Side-chain choices for a minibinder against a bacterial HPF/RaiA protein

An exposed beta sheet poses an awkward chemical problem. When its few nonpolar side chains lie among charged and polar ones, a binder must cover the former while compensating the latter for the water they lose. The target here, a bacterial ribosome-associated protein of the HPF/RaiA family, presents such a surface.

Target sequence: MQILIHTDRTIPASDRLQQLLEAAVAAATSRFGAQITRIQAHLSDVNSDKGGVDKRCVLEARPAGLDPVVATHQAATVELAIAGAGEKLGRSLDSIAGRLASSRYDTPGNA

Starting minibinder, 63 residues: SYARIVARLFDLLDEVEAMSDGETKSRLKDLLDRLINTYGVKFERDMERRARRARGLRPAPNQ

Predicted structure:
């Protein structure tokens, strides 16, 4: 699985951010049965008013044969934004897996 | 849907990242950064609206 990180000009890319994303994505995708070959992440500072520290993480996944899945989370730190978006991605993928399992109940998996 | 728009914006960002360094690449990245952020928010708001409808909860009224 390939994880691509994009940051806006206000957030320095780092090996630490890559590692945090890899851990969050691994947790989010661990229960999902369909193949996901690539996850993309976008990290930004979205506080134009400077009233607080607002970081946002947007995750995009393309499960094989399915529409893209997006998760977005805003938090005070980049670390929290990554963690929250990863949790939302995991819940979305769990929901999709649950729908697929109900559909697959009558599929011939071994036919 | 907003998820498909976000996916297309990531595709464009990948193509822009492959461009030669310069002012044009920098301006396109800034634009795509803003668009990904905007449509990520729109996706989140759309998902919240759908979740409320699925639970049968009323929209947040003024009182």
């Amino acid at each position: 699985m390939q994880i691509l990180i994009h940051t806006d000009r206000t957030i320095p890319a780092s090996d630490r951010l890559q590692q945090l994303l890899e851990a969050a994505v691994a947790a989010a995708t661990s229960r999902f049965g369909a193949q996901i070959t690539r996850i993309q992440a976008h990290l930004s500072d979205v506080n134009s008013d400077k009233g607080g520290v607002d970081k946002r993480c947007v995750l995009e996944a393309r499960p094989a044969g399915l529409d893209p899945v997006v998760a977005t989370h805003q938090a005070a730190t980049v670390e929290l934004a990554i963690a929250g978006a990863g949790e939302k991605l995991g819940r979305s993928l769990d929901s999709i897996a649950g729908r697929l399992a109900s559909s697959r109940y009558d599929t011939p998996g071994n036919a | 849907s907003y998820a498909r728009i976000v996916a297309r914006l990531f595709d464009l960002l990948d193509e822009v990242e492959a461009m030669s360094d310069g002012e044009t690449k920098s301006r396109l990245k800034d634009l795509l950064d803003r668009l990904i952020n905007t449509y990520g928010v729109k996706f989140e708001r759309d998902m919240e609206r759908r979740a409320r409808r699925a639970r049968g909860l009323r929209p947040a009224p003024n009182q």

The binder lays two helices across the sheet. Beneath them are the target's Val58, Val70 and Thr72, interspersed with His6, Gln40, His42 and Glu60 and bordered by several arginines. All structures and binding effects come from a computer model and its assessment of the interface, not from experiment. Each round alters the current lead, initially the starting design, and is judged against it.

Round 1 makes the replacement D30E in the second helix, where Asp30 forms a salt bridge with Arg9 in a target loop. Predicted binding is essentially unchanged, and Asp30 stays. Glutamate makes the same bridge, suggesting that this pairing tolerates an extra methylene group.

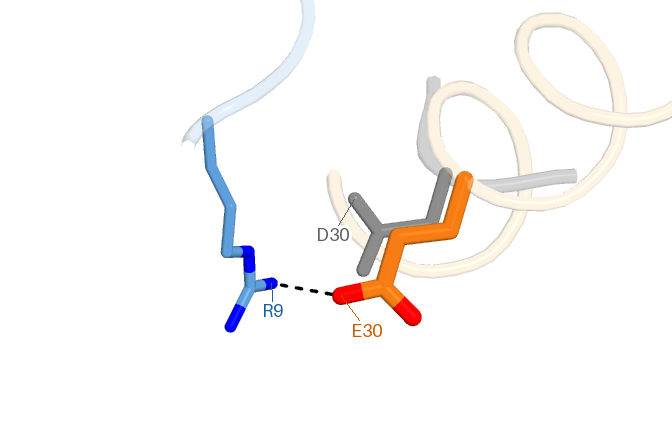
D30E beside target Arg9, with the old side chain in gray, the new one in orange and the target residue in blue. Throughout, dashed lines are the polar contacts of just the one model drawn; some don't hold up in repeat predictions, and the text doesn't count them.

Round 2 tests A7S in the first helix. Ala7 rests against target Glu60 and Pro68, with a backbone hydrogen bond to target Arg62. The calculation has no clear preference, so alanine remains. Serine keeps these contacts and adds hydrogen bonds to Glu60 and Arg62, which may only repay the cost of removing water from its hydroxyl.

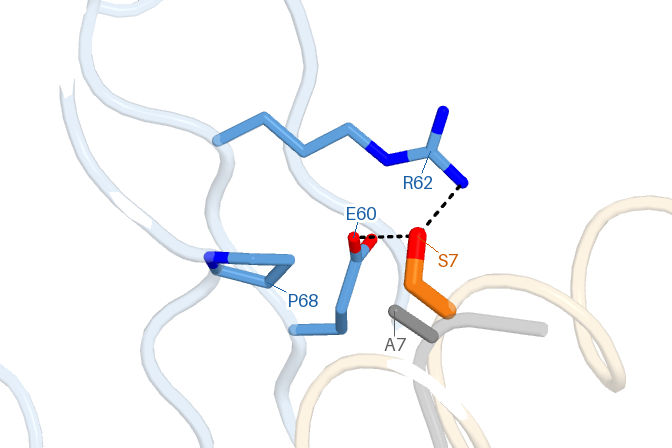
A7S with target Glu60, Arg62 and Pro68.

Round 3 introduces G40A in the second helix, where Gly40 scarcely reaches target Val58 and Thr72. The variant is a far better predicted binder and becomes the current lead. Ala40 sits against both residues, although binder Val41 loses contact with target Arg56. The added methyl group probably fills a gap over the sheet, and alanine's greater helix propensity may also help.

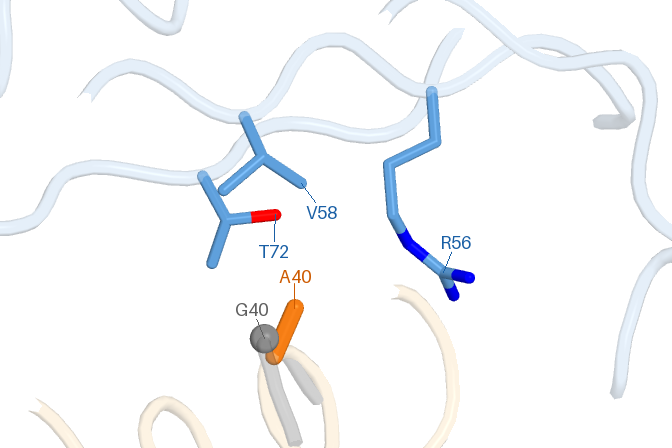
G40A with target Arg56, Val58 and Thr72.

Round 4 combines F10Y + L13Y in the first helix. Phe10 lies among target His6, Gln40, Ala41, His42, Val58 and Glu60, while Leu13 touches His6. The pair is strongly disfavored by the calculation and is dropped. Tyr13 still meets His6, but Tyr10 exchanges packing against Val58 for hydrogen bonds to the backbone of His42 and Val58. Binder Asp11 also loses its salt bridge to target Arg38. Burying a hydroxyl may be costly, though this round cannot separate the replacements.

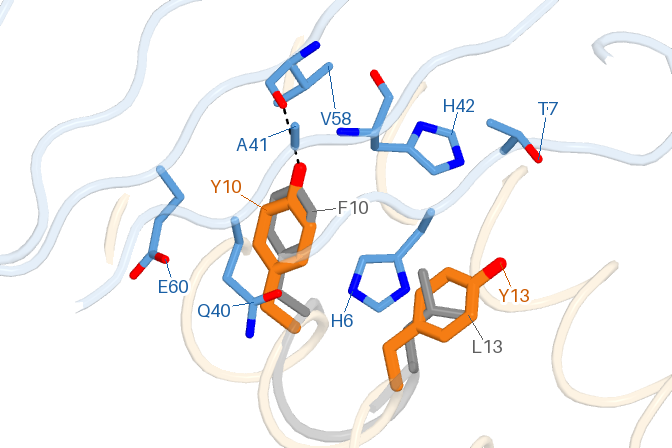
F10Y + L13Y with target His6, Gln40, His42, Val58 and Glu60.

Round 5 tries F10A + A40K, changing that same phenylalanine and the alanine over target Val58 and Thr72. The modelled interaction gets much weaker, and neither replacement is kept. The model cannot place the binder reliably, so no new contacts can be described. Removing the ring could leave a cavity, and lysine could crowd the sheet.

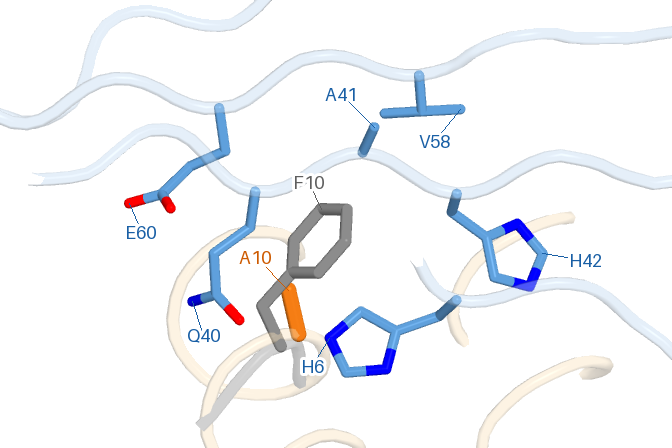
F10A, with the variant laid onto the earlier design's pose, among target His6, Gln40, His42, Val58 and Glu60.

Round 6 makes A7Y at the alanine adjoining target Glu60, Arg62 and Pro68. This is predicted to weaken binding greatly, so Ala7 stays. Tyrosine contacts those same residues and hydrogen bonds to Arg62, but binder Ile36 loses its contact with target Val58. A plausible reading is that the bulky ring disturbs how the helices sit on the sheet.

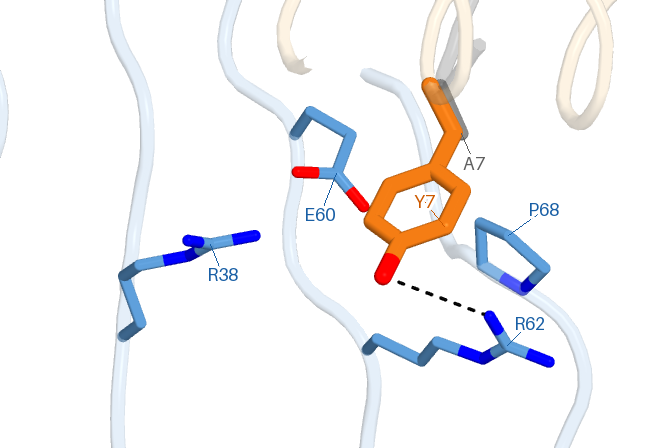
A7Y with target Arg38, Glu60, Arg62 and Pro68.

Round 7 applies F10Y alone to the ring lying between target His6, His42, Val58 and their neighbors. The result is a far poorer predicted binder, and Phe10 is retained. Tyrosine again bonds to the backbone of His42 and Val58 while giving up its packing against Val58. Binder Asp14 gains a hydrogen bond to target Gln40, and binder Asn37 loses one to target Arg56. The hydroxyl alone thus suffices for a large penalty, perhaps because it forces a polar group into a close-fitting space.

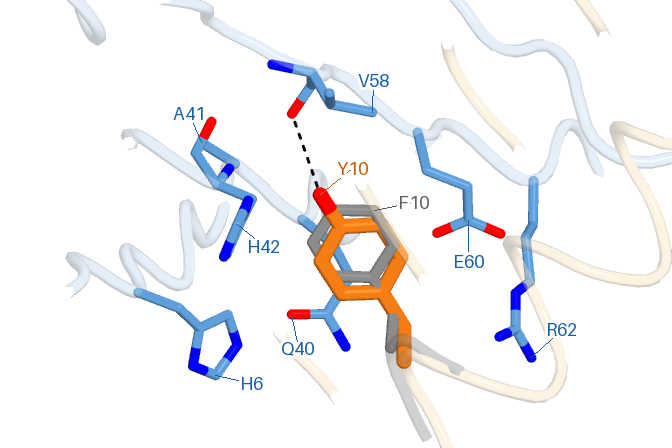
F10Y with target His6, Gln40, Ala41, His42, Val58 and Glu60.

Round 8 changes both helices with D14N + N37P. In the current lead, Asp14 only grazes target Leu4, His6 and Gln40, while Asn37 hydrogen bonds to target Ser44 and Arg56 and touches Val46. The variant is predicted to bind more tightly and becomes the current lead. Asn14 hydrogen bonds to His6 and Gln40, and Pro37 lies against Arg56. Binder Lys29 gains a hydrogen bond to the backbone of target Thr7, and binder Val41 again meets Arg56. An amide, able to donate and accept hydrogen bonds, may suit position 14, and proline may adjust the second helix, but neither can be credited separately.

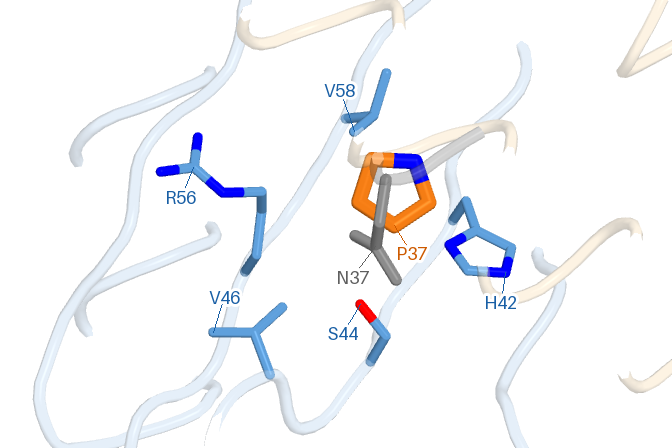
N37P with target His42, Ser44, Val46, Arg56 and Val58.

Round 9 tests K29Y, replacing the second-helix lysine that bonds to the backbone of target Thr7. The modelled interaction is about as strong as before, and Lys29 stays. Tyrosine finds no stable partner, and binder Asn14 loses its bond to target His6. These hydrogen bonds appear to contribute little net stability.

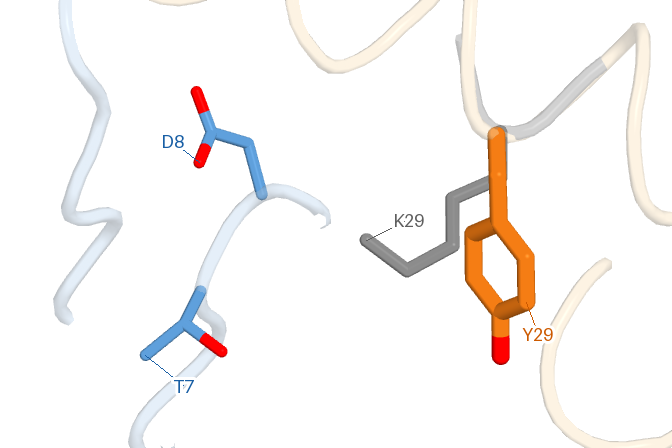
K29Y with target Thr7 and Asp8.

Round 10 introduces F10L, replacing the ring that spans the sheet from target His6 to Glu60. Predicted affinity hardly changes, and the current lead stands. Leucine touches only target Gln40 and Glu60, while binder Ala3 now meets target Val70 and binder Asp11 hydrogen bonds to target Gln40. An aromatic ring seems dispensable if the side chain remains sizable and nonpolar, with nearby contacts possibly compensating.

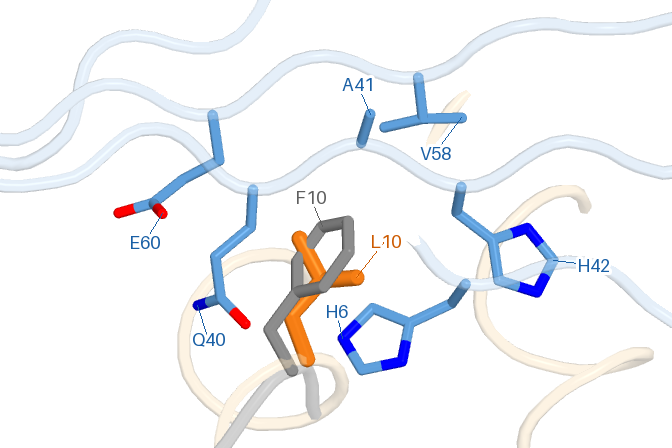
F10L with target His6, Gln40, Ala41, His42, Val58 and Glu60.

Round 11 pairs E17D + D33P. Glu17, in the first helix, brushes target His6, whereas Asp33, in the second, contacts target Asp8 and His42 and hydrogen bonds to the latter. The variant is predicted to bind much more weakly and is set aside. Asp17 remains marginal. Pro33 touches His42 but loses the hydrogen bond and the Asp8 contact, and binder Lys29 releases target Thr7. Proline is the likelier cause, since it removes a polar partner and may distort the helix.

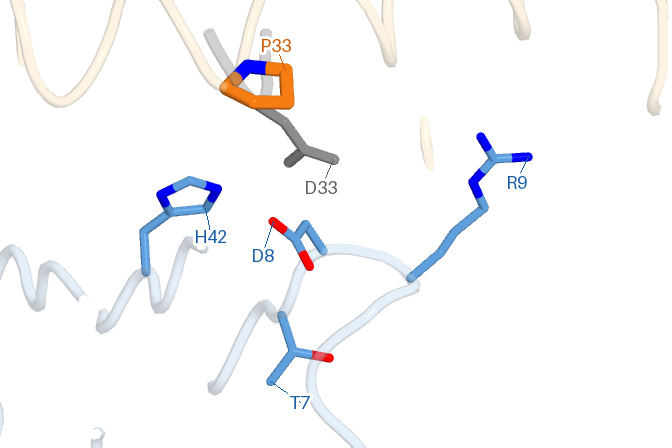
D33P with target Thr7, Asp8, Arg9 and His42.

Round 12 makes F10T + N14Q, altering the central ring and the amide bonded to target His6 and Gln40. The combination is disfavored by the calculation and is not kept. Thr10 hydrogen bonds to target Gln40 and Glu60 but packs only against Gln40. Gln14 bonds instead to target Arg38, and binder Val6 gains contact with Glu60. The new interactions probably fail to replace the lost nonpolar coverage, although the longer amide may share responsibility.

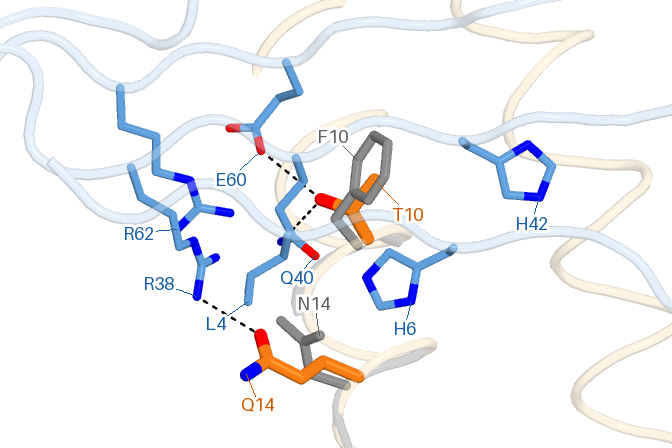
F10T + N14Q with target His6, Arg38, Gln40, His42 and Glu60.

Round 13 tries E44T in the second helix. Glu44 lies against target Thr72 and forms a salt bridge with Lys88 on a target helix. The replacement is predicted to weaken binding, so glutamate stays. Threonine hardly reaches Thr72, and the bridge is gone. Binder Pro37 also leaves target Arg56, while binder Arg4 gains contact with target Pro68. Glutamate's reach and charge are both likely to be useful here.

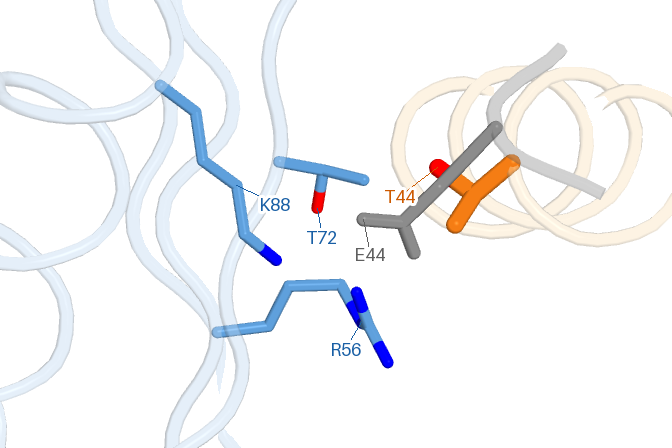
E44T with target Arg56, Thr72 and Lys88.

Round 14 combines N14T + D33P. Asn14 hydrogen bonds to target His6 and Gln40, and Asp33 to target His42. The modelled interaction gets far weaker, leaving the current lead in place. Thr14 only skims its partners, Pro33 touches His42 without a hydrogen bond, and binder Lys29 again loses target Thr7, though binder Arg4 meets target Pro68. The shared proline makes this resemble round 11, but D33P is not isolated in either.

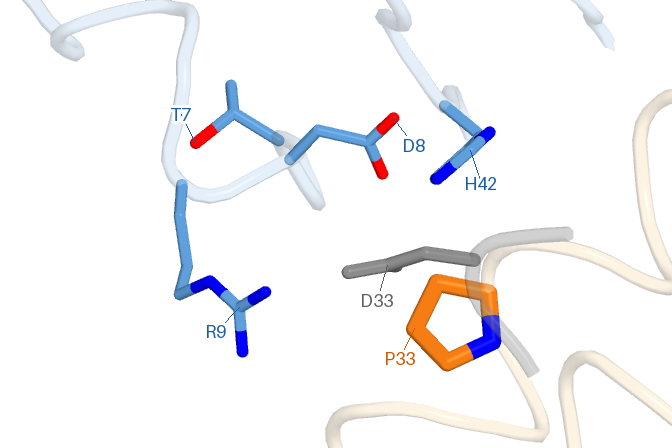
D33P beside target Thr7, Asp8, Arg9 and His42.

Round 15 introduces F10H + I36H at nonpolar residues, one from each helix, that both cover target His42 and Val58. The variant is a much poorer predicted binder and is discarded. His36 keeps isoleucine's partners, but His10 touches only target Gln40 and Glu60, hydrogen bonding to the latter. Binder Asp11 loses its bridge to target Arg38, and binder Asp33 and Pro37 lose packing against target His42 and Arg56, respectively. Polar rings probably suit this sheltered region poorly, though their separate effects are unknown.

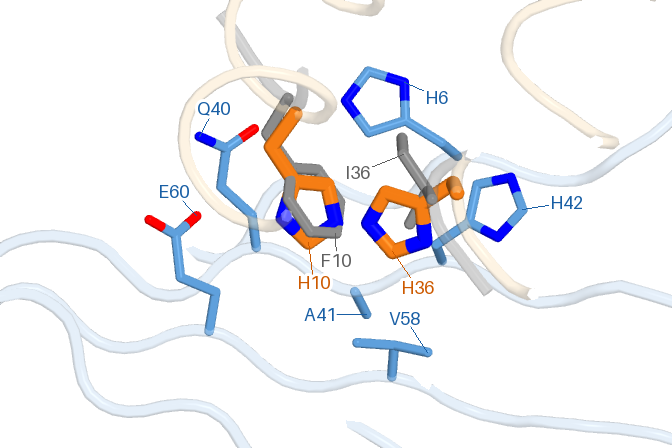
F10H + I36H with target His6, Gln40, His42, Val58 and Glu60.

Round 16 applies A7S to the current lead, whose Ala7 still adjoins target Glu60, Arg62 and Pro68. Predicted binding stays about level, and alanine is retained. Serine adds the same hydrogen bonds as in round 2, again without evident benefit.

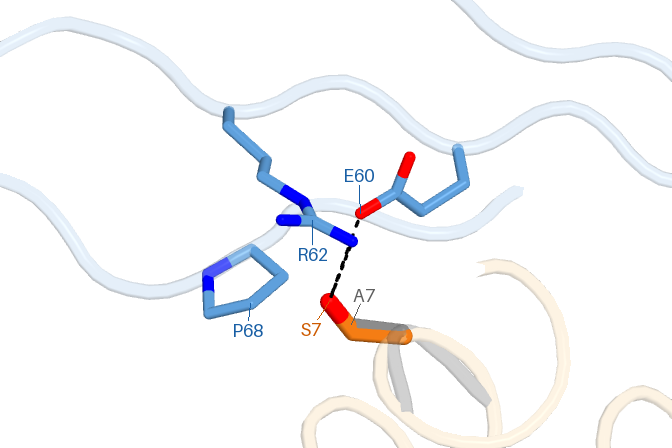
A7S beside target Glu60, Arg62 and Pro68.

The best design of the series carries D14N + N37P + G40A and is a far better predicted binder than the start, with a confidently modelled interface.

Final sequence: SYARIVARLFDLLNEVEAMSDGETKSRLKDLLDRLIPTYAVKFERDMERRARRARGLRPAPNQ

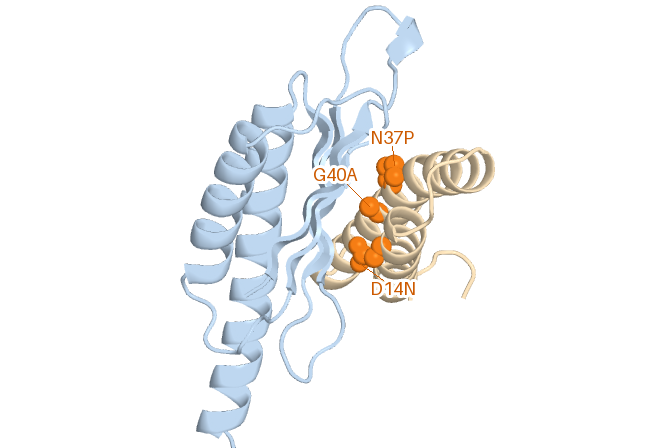
The whole final complex, with the target in pale blue, the binder in pale orange and the side chains of D14N + N37P + G40A as orange spheres.

Against this target, the predictions favor a closely fitted nonpolar center. Binder position 10 takes phenylalanine or leucine, alongside Ile36 over target His42 and Val58, while binder Val6 and Phe43 cover target Val70. Alanine at binder position 40 gives the clearest individual gain, and position 7 is best kept small, as alanine or serine.

Around that center, the predictions favor binder Glu44 reaching target Lys88, binder Asn14 and Pro37 taken together, and probably binder Asp33 bonded to target His42. Binder positions 29 and 30 tolerate the replacements tried. The calculation argues against tyrosine at 7 or 10, glycine at 40 and threonine at 44. On the less direct evidence of paired replacements, it also disfavors proline at 33, small or polar residues at 10, histidine at 36 and lysine at 40. Extra hydrogen bonds offer no predicted advantage here when they come at the expense of central packing.